Designing a nanobody against a MarR family regulator

The target is a DNA-binding transcriptional regulator of the MarR family from Microbacterium, possibly just one domain of the protein. The site is formed mostly by helices, together with nearby loops and a little strand.

Target sequence: MIDALRVLDGVMRLADLVQRDMAEPFAGTSLTMSRAALLWVLHSTGPSTQQALATALDVTPRNITGLVDGLEASGHVARAPHPIDRRATLVTLTDLGSEVMQQMVAQREHMADDLVAELTPAEREALSAGLEKLADRYETMLAAREGKGSP

Starting nanobody: EVQLLESGGGLVQPGGSLRLSCAASGRTSSLIRMGWFRQAPGKGREFVATINLDDGYTYYGDSVKGRFTISRDNSKNTAYLQMNSLRAEDTAVYYCAAMDKRRKVFYFGDVFSYWGQGTQVTVSS

Predicted complex (target, then binder):
Amino acid sequence: MIDALRVLDGVMRLADLVQRDMAEPFAGTSLTMSRAALLWVLHSTGPSTQQALATALDVTPRNITGLVDGLEASGHVARAPHPIDRRATLVTLTDLGSEVMQQMVAQREHMADDLVAELTPAEREALSAGLEKLADRYETMLAAREGKGSP
Amino acid sequence: EVQLLESGGGLVQPGGSLRLSCAASGRTSSLIRMGWFRQAPGKGREFVATINLDDGYTYYGDSVKGRFTISRDNSKNTAYLQMNSLRAEDTAVYYCAAMDKRRKVFYFGDVFSYWGQGTQVTVSS
């Protein structure tokens, strides 16, 4: 079981390093990690309602409103009428928001390449598959804690 | 825990139509969005369309807008991509993807939790 503890410790250390690295580019800007995550969802899925964004980011309706307000004020997103539900609004990327996300995508790709540069193709495949299994297992464990007694 | 299975690909002449299906199985009740992506040889993965599973809102990539229609049947946990007026440049492997509300999105993280294995669409005369 030393191997299991080494795996857990490795995941924890890598997560800490990545989270610290990701926070550095936002120092002195109007963007925060939470605001950047919102832009990431819009870049990945297209326009979304505030409810859909709150669900995706696992935040409250009040919290999502604050994030959208901040990003609108900084010019990264805009609100538009929902074409199906006239009482809802869509949040969309502006040209500025899109440009920022294109730069972040390029940085993400470069970082990923650098991170795995010393791994062989076989090591990359094994690591990717192993991490997927760990994530699936952990999600199951979390669901079991919330779903006790549920049908 | 969710598996996505694409079907409906094949060979078609320019101007023709195909309908792709993506059946989701497993723990599907937490899915909130499904989408289609494609990858042509030597190119990166390209966004095609998404649909929000609760309100039906759809969004399309510029290259397919007006020609493709995404839809869903929530009772079957299936998304469809109707592809009309197909062109040679639509030739690609088409992948279905799904977004799970149980998976919190972090900056730098993968937004779509599940991906299908892909179905080949070939448009040639």
């Amino acid at each position: 079981m030393i191997d299991a503890l080494r795996v857990l410790d490795g995941v924890m250390r890598l997560a800490d390093l990545v989270q610290r690295d990701m926070a550095e580019p936002f120092a002195g800007t109007s963007l925060t990690m939470s605001r950047a995550a919102l832009l990431w969802v819009l870049h990945s899925t297209g326009p979304s309602t505030q409810q859909a964004l709150a669900t995706a980011l696992d935040v409250t309706p009040r919290n999502i409103t604050g994030l959208v307000d901040g990003l609108e004020a900084s010019g990264h997103v805009a609100r538009a009428p929902h074409p199906i539900d006239r009482r809802a609004t869509l949040v969309t990327l502006t040209d500025l928001g899109s440009e920022v996300m294109q730069q972040m995508v390029a940085q993400r790709e470069h970082m990923a390449d650098d991170l795995v540069a010393e791994l062989t193709p076989a090591e990359r495949e094994a690591l990717s598959a192993g991490l997927e299994k760990l994530a699936d297992r952990y999600e199951t464990m979390l669901a079991a804690r919330e779903g006790k007694g549920s049908p | 825990e969710v598996q996505l299975l694409e079907s409906g690909g094949g060979l078609v002449q320019p101007g023709g139509s195909l309908r792709l299906s993506c059946a989701a199985s497993g723990r599907t009740s937490s899915l909130i969005r499904m989408g289609w992506f494609r990858q042509a040889p030597g190119k990166g993965r390209e966004f095609v369309a998404t649909i929000n599973l609760d309100d039906g809102y759809t969004y399309y990539g510029d290259s397919v807008k007006g020609r493709f229609t995404i839809s869903r049947d929530n009772s079957k946990n299936t998304a469809y991509l109707q592809m009309n007026s197909l062109r040679a440049e639509d030739t690609a492997v088409y992948y279905c993807a799904a977004m799970d509300k149980r998976r919190k999105v972090f900056y730098f993280g993968d937004v779509f939790s599940y991906w299908g294995q892909g179905t080949q669409v070939t448009v040639s005369s």

Residues are numbered sequentially along each chain, without an antibody numbering scheme. All structures and binding outcomes here are computed predictions, and none comes from an experiment. Each design is made from, and compared with, the best so far, called the reference. Mutations are always in the binder, whose three recognition loops are CDR1, CDR2 and CDR3.

1. What happens with Arg33 to Leu in CDR1 and Tyr107 to Ile in CDR3? The predicted effect is positive, and this design becomes the reference. Leu33 still touches target Thr45 but gives up arginine's hydrogen bonds to Ser48 and the nearby backbone. Ile107 keeps target Met22, Ala36 and Met104 while trading Phe26 and Ala37 for Met33 and Trp40. A branched hydrocarbon may suit this nonpolar pocket, though either mutation could account for the gain.

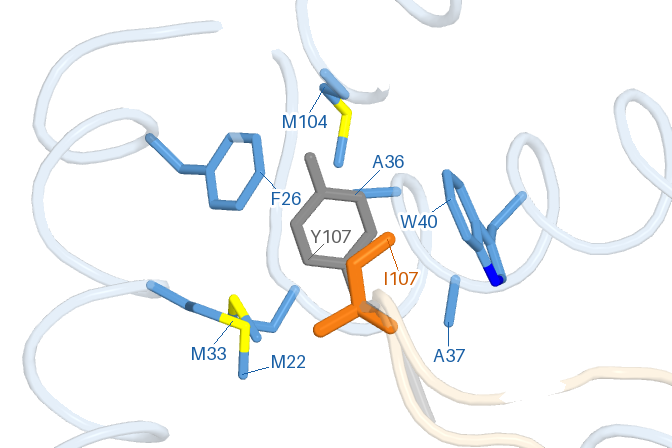
Binder Tyr107 to Ile, with the old side chain gray, the new one orange, and target residues including Met22, Met33 and Trp40 blue. In every panel, a dashed line is a polar contact in that particular model; the discussion ignores those that don't recur across predictions.

2. How do Tyr59 to Met in CDR2 and Phe108 to Trp in CDR3 fare? They are predicted to impair binding severely, so the reference stays. Met59 shifts from target Gly46 toward Ser48, Thr49 and Leu90. Trp108 reaches target Met101 and Val105 but loses Met111 and the backbone hydrogen bond to Arg108. Binder Thr50 also loses its bond to the backbone of target Thr45, suggesting that the new shapes disturb the fit.

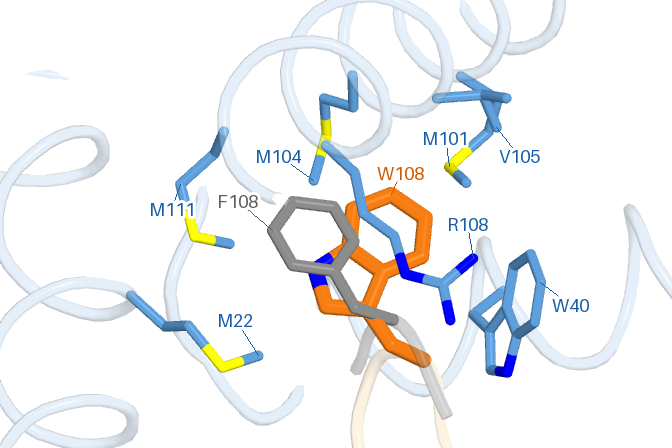
Binder Phe108 to Trp, shown with target Met22, Trp40, Arg108 and Met111.

3. What about Leu33 to Tyr and, in CDR3, Phe106 to Tyr? The pair is expected to help and is carried forward. Tyr33 rests on target Thr45 and restores a hydrogen bond to Ser48, offering both a packing surface and a polar tip. Position 106 only grazes target Trp40 with either ring, so Tyr33 is the likelier, though unproven, source of the gain.

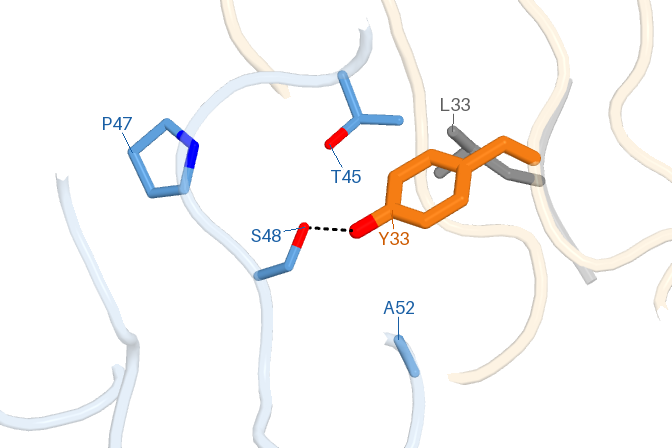
Binder Leu33 to Tyr, beside target Thr45, Pro47 and Ser48.

4. Does the binder benefit from Asp55 to Gly in CDR2 with Phe108 to Leu? No, the predicted effect is strongly negative, and both are dropped. Glycine has no side chain to replace aspartate's hydrogen bond and packing with target His82, and binder Tyr57 slips off target Pro47 and Pro83. Leu108 keeps most of phenylalanine's contacts but misses target Met111. Two separate parts of the interface thus lose contacts together.

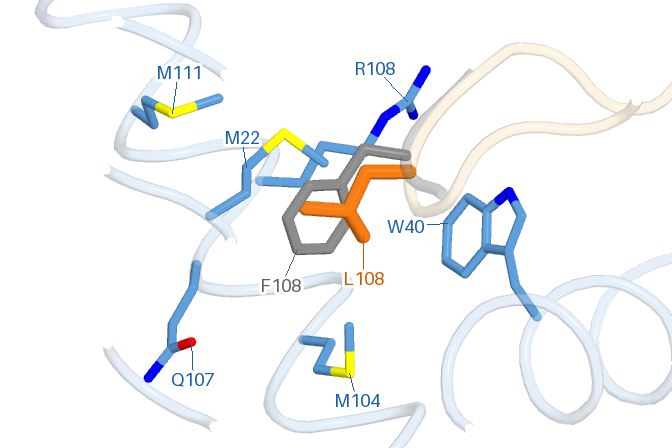
Binder Phe108 to Leu, among target Met22, Trp40, Arg108 and Met111.

5. What follows from Tyr33 to Ile and, in CDR2, Tyr57 to Leu? This design is expected to hurt binding and is set aside. Ile33 touches target Thr45 but cannot hydrogen-bond to Ser48. Leu57 retains target His82, Pro83 and Leu90 while losing Pro47. Aromatic rings often pack well against proline, and leucine may be too short to span this patch.

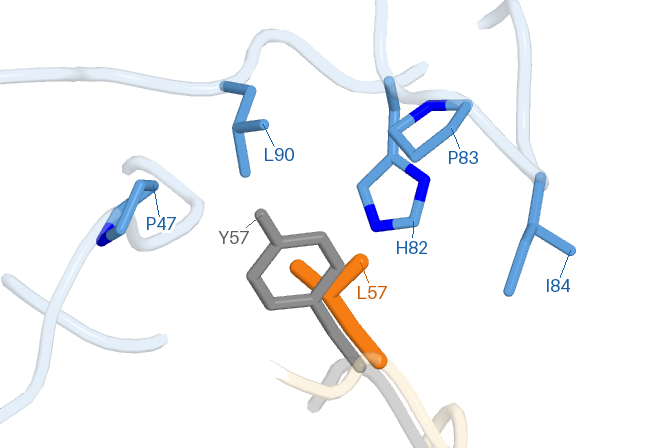
Binder Tyr57 to Leu, with target Pro47, His82, Pro83 and Leu90.

6. Where do Tyr57 to Glu and Ile107 to Leu lead? They are predicted to impair binding greatly, leaving the reference in place. Glu57 forms a hydrogen bond with target His82 but abandons Pro47, Pro83 and Leu90. Leu107 keeps all of isoleucine's partners and adds target Met22 and Trp40. The more plausible culprit is therefore the charge placed on a largely nonpolar patch.

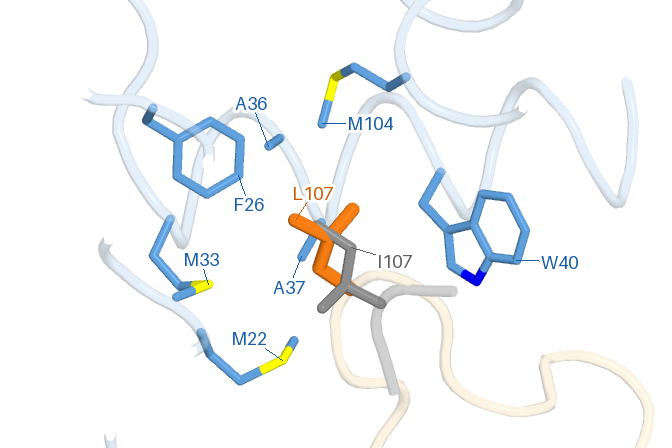
Binder Ile107 to Leu, surrounded by target Met22, Phe26, Met33 and Trp40.

7. How does Tyr57 to Phe work alongside Phe108 to Leu? The predicted effect is negative, and neither is kept. Phe57 preserves tyrosine's packing partners, although binder Asp55 packs less against target His82. Leu108 again misses target Met111, so it may fill its pocket less well. The setback is smaller than in design 4, which suggests that removing Asp55 costs more than removing the Tyr57 hydroxyl.

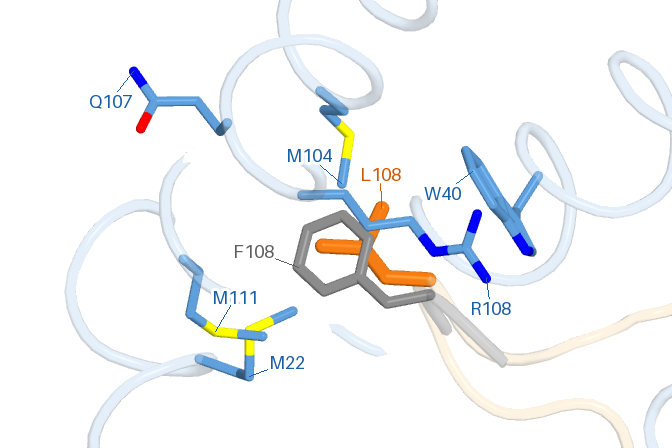
Binder Phe108 to Leu, near target Trp40, Met104 and Met111.

8. What do Lys101 to Tyr and Phe108 to Gln do to CDR3? They are expected to hurt badly, and the reference holds. Tyr101 touches target Thr55 just as lysine does. Gln108 keeps its backbone hydrogen bond but stops packing against target Met104, Arg108 and Met111. Nearby, binder Val105 loses its backbone bond to target Ala56, and binder Ile107 leaves target Phe26 and Ala36. A polar amide in this oily pocket may unsettle the whole loop.

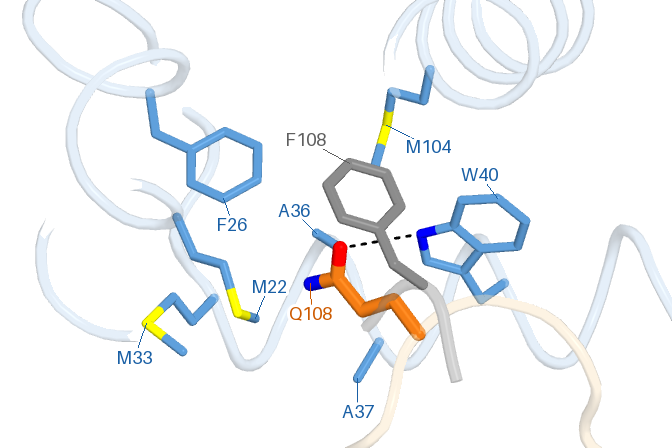
Binder Phe108 to Gln, with target Met22, Trp40 and Met104.

9. Is anything gained by Ile32 to Leu in CDR1 with Tyr57 to Trp? No, the pair is predicted to impair binding and is discarded. Leu32 keeps the same contact with target Thr55. Trp57 loses target Pro47, and binder Asp55 loses its hold on target His82, perhaps because the larger ring displaces it. Binder Glu1 also ends up near target Asp136 and Glu139, where like charges may repel.

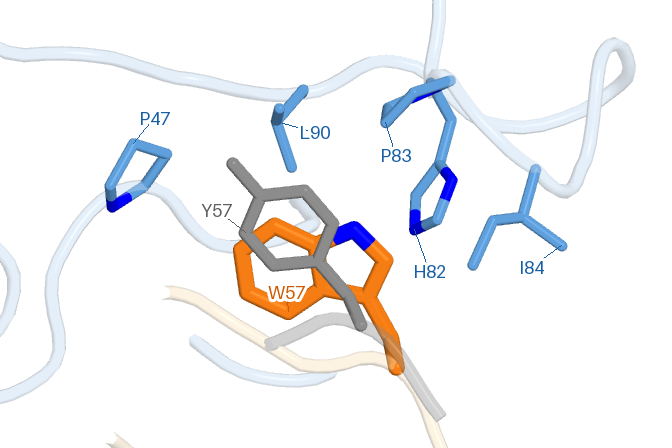
Binder Tyr57 to Trp, next to target Pro47, His82, Pro83 and Leu90.

10. What comes of Tyr59 to Gly and Phe108 to Tyr? The effect is predicted to be negative, so the reference is unchanged. Gly59 gives up the ring that lies against target Gly46 and Pro47. Tyr108 holds most of the pocket but exchanges target Met111 for Gln107. Either the lost ring or a hydroxyl among nonpolar side chains could be responsible.

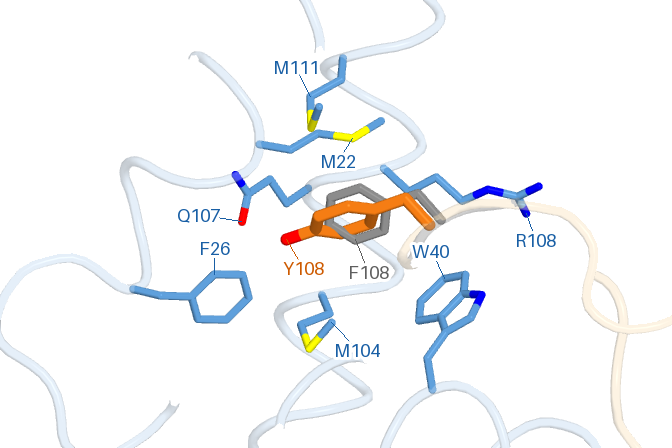
Binder Phe108 to Tyr, among target Trp40, Gln107, Arg108 and Met111.

11. How does the interface respond to Tyr57 to Arg with Phe108 to Ala? The predicted effect is sharply negative, and both are rejected. The binder cannot be placed reliably, so there are no new contacts to interpret. Presumably arginine is a poor substitute against target Pro47, Pro83 and Leu90, while alanine is too small for the pocket lined by target Met22, Trp40 and Met111.

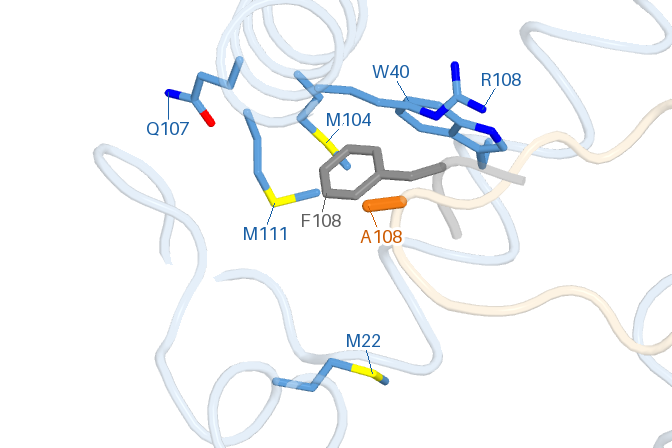
Binder Phe108 to Ala, shown with target Met22, Trp40 and Met111.

12. What if Ile32 to Arg accompanies Arg103 to Glu in CDR3? The combination is expected to hurt and is not retained. Arg32 gains packing against target Ala52 and a hydrogen bond to Thr55, which looks useful. Glu103, however, replaces a salt bridge to target Glu139 with two neighboring negative charges. That reversal probably outweighs whatever position 32 gains.

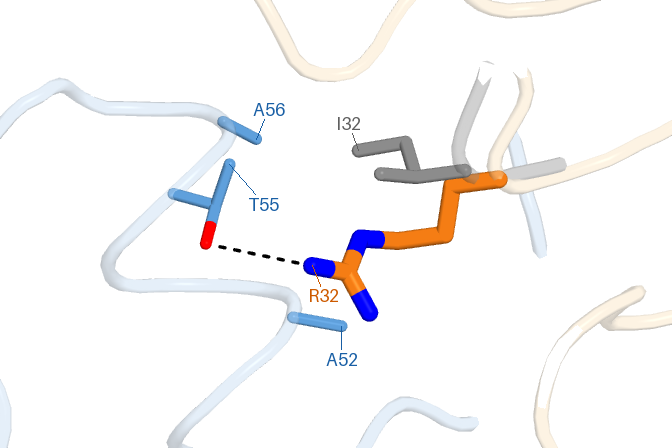
Binder Ile32 to Arg, facing target Ala52, Thr55 and Ala56.

13. How do Arg103 to Lys and Phe112 to Leu, both in CDR3, turn out? They are predicted to impair binding heavily, and the reference stays. Lys103 maintains the salt bridge to target Glu139. Phe112 packs against target Ser44 and Thr45, whereas Leu112 merely brushes Ser44. Binder Tyr57 also loses target Pro47, and binder Lys104 loses target Asp58, so the ring at 112 may help seat the binder.

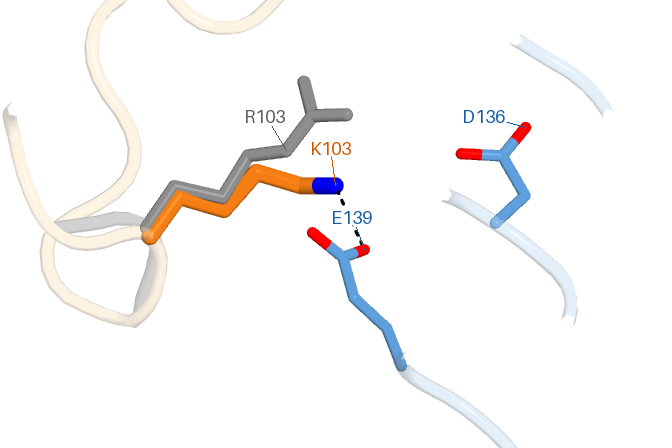
Binder Arg103 to Lys, with target Asp136 and Glu139.

14. What is the effect of Gly56 to Asn in CDR2 and Val105 to Leu in CDR3? It is predicted to be negative, and neither mutation survives. Gly56 lies just within reach of target Ile84, while Asn56 finds no lasting partner. Leu105 still touches target Ala56 but loses the backbone hydrogen bond to it, along with packing against Val41. The longer side chain may hold the two backbones apart.

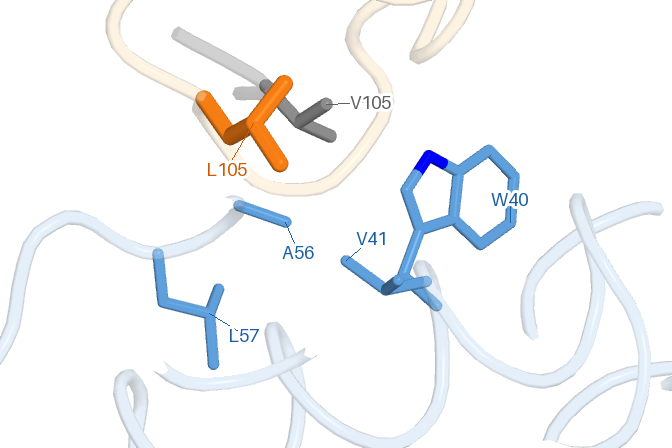
Binder Val105 to Leu, beside target Val41 and Ala56.

15. What happens when Ile32 to Tyr joins Arg103 to Lys? The pair is predicted to improve binding and becomes the new reference. Where isoleucine touches only target Thr55, Tyr32 covers Ala52, Thr55 and Ala56 and hydrogen-bonds to the Ala56 backbone. Lys103 keeps the bridge to target Glu139, and binder Met99 now meets target Thr45. Tyrosine's broader contact is the likely benefit. Since lysine is tolerated here, Leu112 looks like the main problem in design 13.

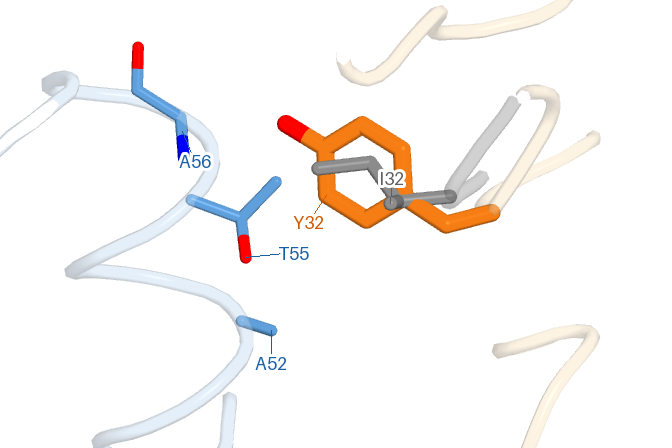
Binder Ile32 to Tyr, against target Ala52, Thr55 and Ala56.

16. What do Met99 to Ser and Ile107 to Val, both in CDR3, bring? They are expected to hurt, so the reference is kept. Ser99 no longer reaches target Thr45, and Val107, one carbon shorter than isoleucine, loses target Phe26 and Met104. Binder Tyr32 also gives up target Ala52 and its hydrogen bond to Ala56. The smaller side chains seem to leave space unfilled.

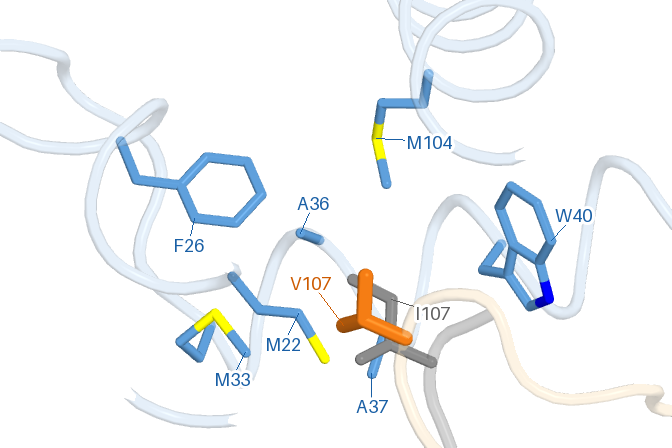
Binder Ile107 to Val, with target Met22, Phe26, Met33 and Met104.

17. How does Tyr57 to Leu fare with Ile107 to Pro? The predicted effect is negative, and both are dropped. Leu57 touches only target Pro83, and binder Asp55 loses its hydrogen bond to target His82. Pro107 retains just target Met33 and Ala37. Proline's short ring probably cannot fill the pocket, and it may also constrain the loop.

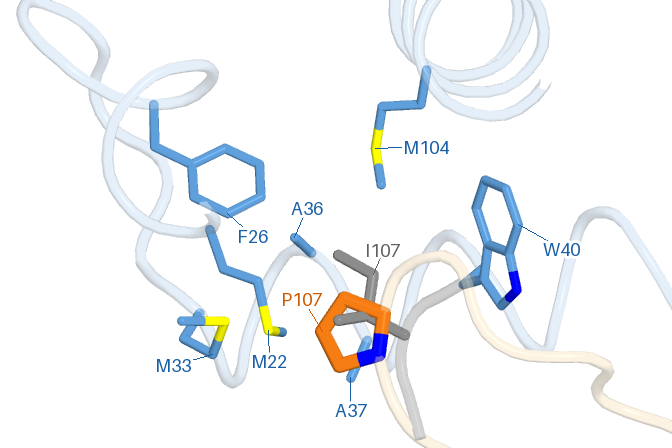
Binder Ile107 to Pro, among target Met22, Phe26, Met33 and Ala37.

18. And what about Tyr57 to Lys with Phe108 to Ala? This design is expected to hurt severely and does not replace the reference. As in design 11, no dependable binding pose emerges, so contacts cannot explain the result. Both designs put a positive charge at position 57 and remove the ring at 108, and they cannot tell us which matters more.

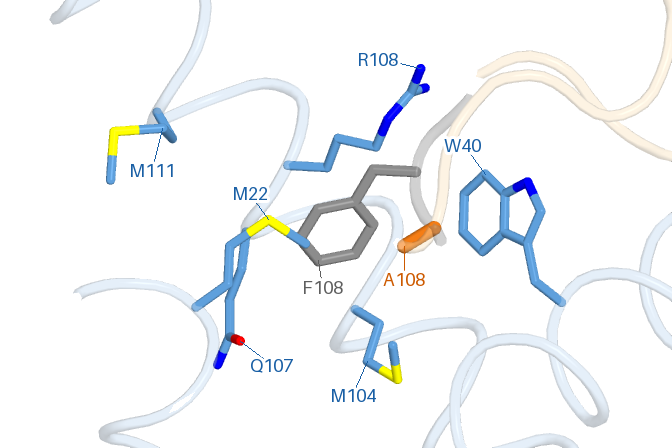
Binder Phe108 to Ala, with target Met22, Trp40, Met104 and Met111.

Design 15 is the best overall, with a confidently modelled interface and far better predicted binding than the start. It carries Ile32 to Tyr, Arg33 to Tyr, Arg103 to Lys, Phe106 to Tyr and Tyr107 to Ile.

Final nanobody: EVQLLESGGGLVQPGGSLRLSCAASGRTSSLYYMGWFRQAPGKGREFVATINLDDGYTYYGDSVKGRFTISRDNSKNTAYLQMNSLRAEDTAVYYCAAMDKRKKVYIFGDVFSYWGQGTQVTVSS

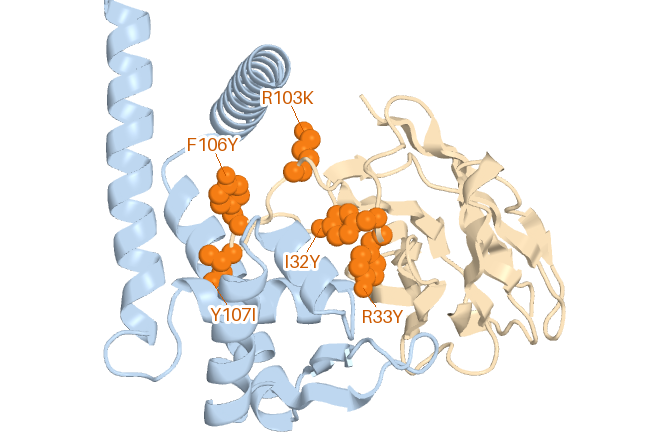
The whole final complex, with the target pale blue, the binder pale orange, and side chains that differ from the start as orange spheres.

What does this target want from a binder? Because mutations come in pairs, each preference is an inference. The predictions favor nonpolar CDR3 side chains in the pocket formed by target Met22, Phe26, Met33, Trp40, Met104 and Met111, with isoleucine at binder position 107 and phenylalanine at 108. Every design replacing Phe108 fares worse. Nearby, they favor a compact Val105, whose backbone bonds to target Ala56, and the ring of Phe112 against target Ser44 and Thr45.

Around that core, the predictions favor tyrosines at binder positions 32 and 33, which both pack and hydrogen-bond, and at 57 and 59, which lie against target Pro47. They also favor binder Asp55 opposite target His82 and a positive charge at binder position 103 opposite target Glu139. The changes to avoid are charges at binder position 57, a negative charge at 103, small or polar side chains at 107 and 108, and extra bulk that costs an existing hydrogen bond.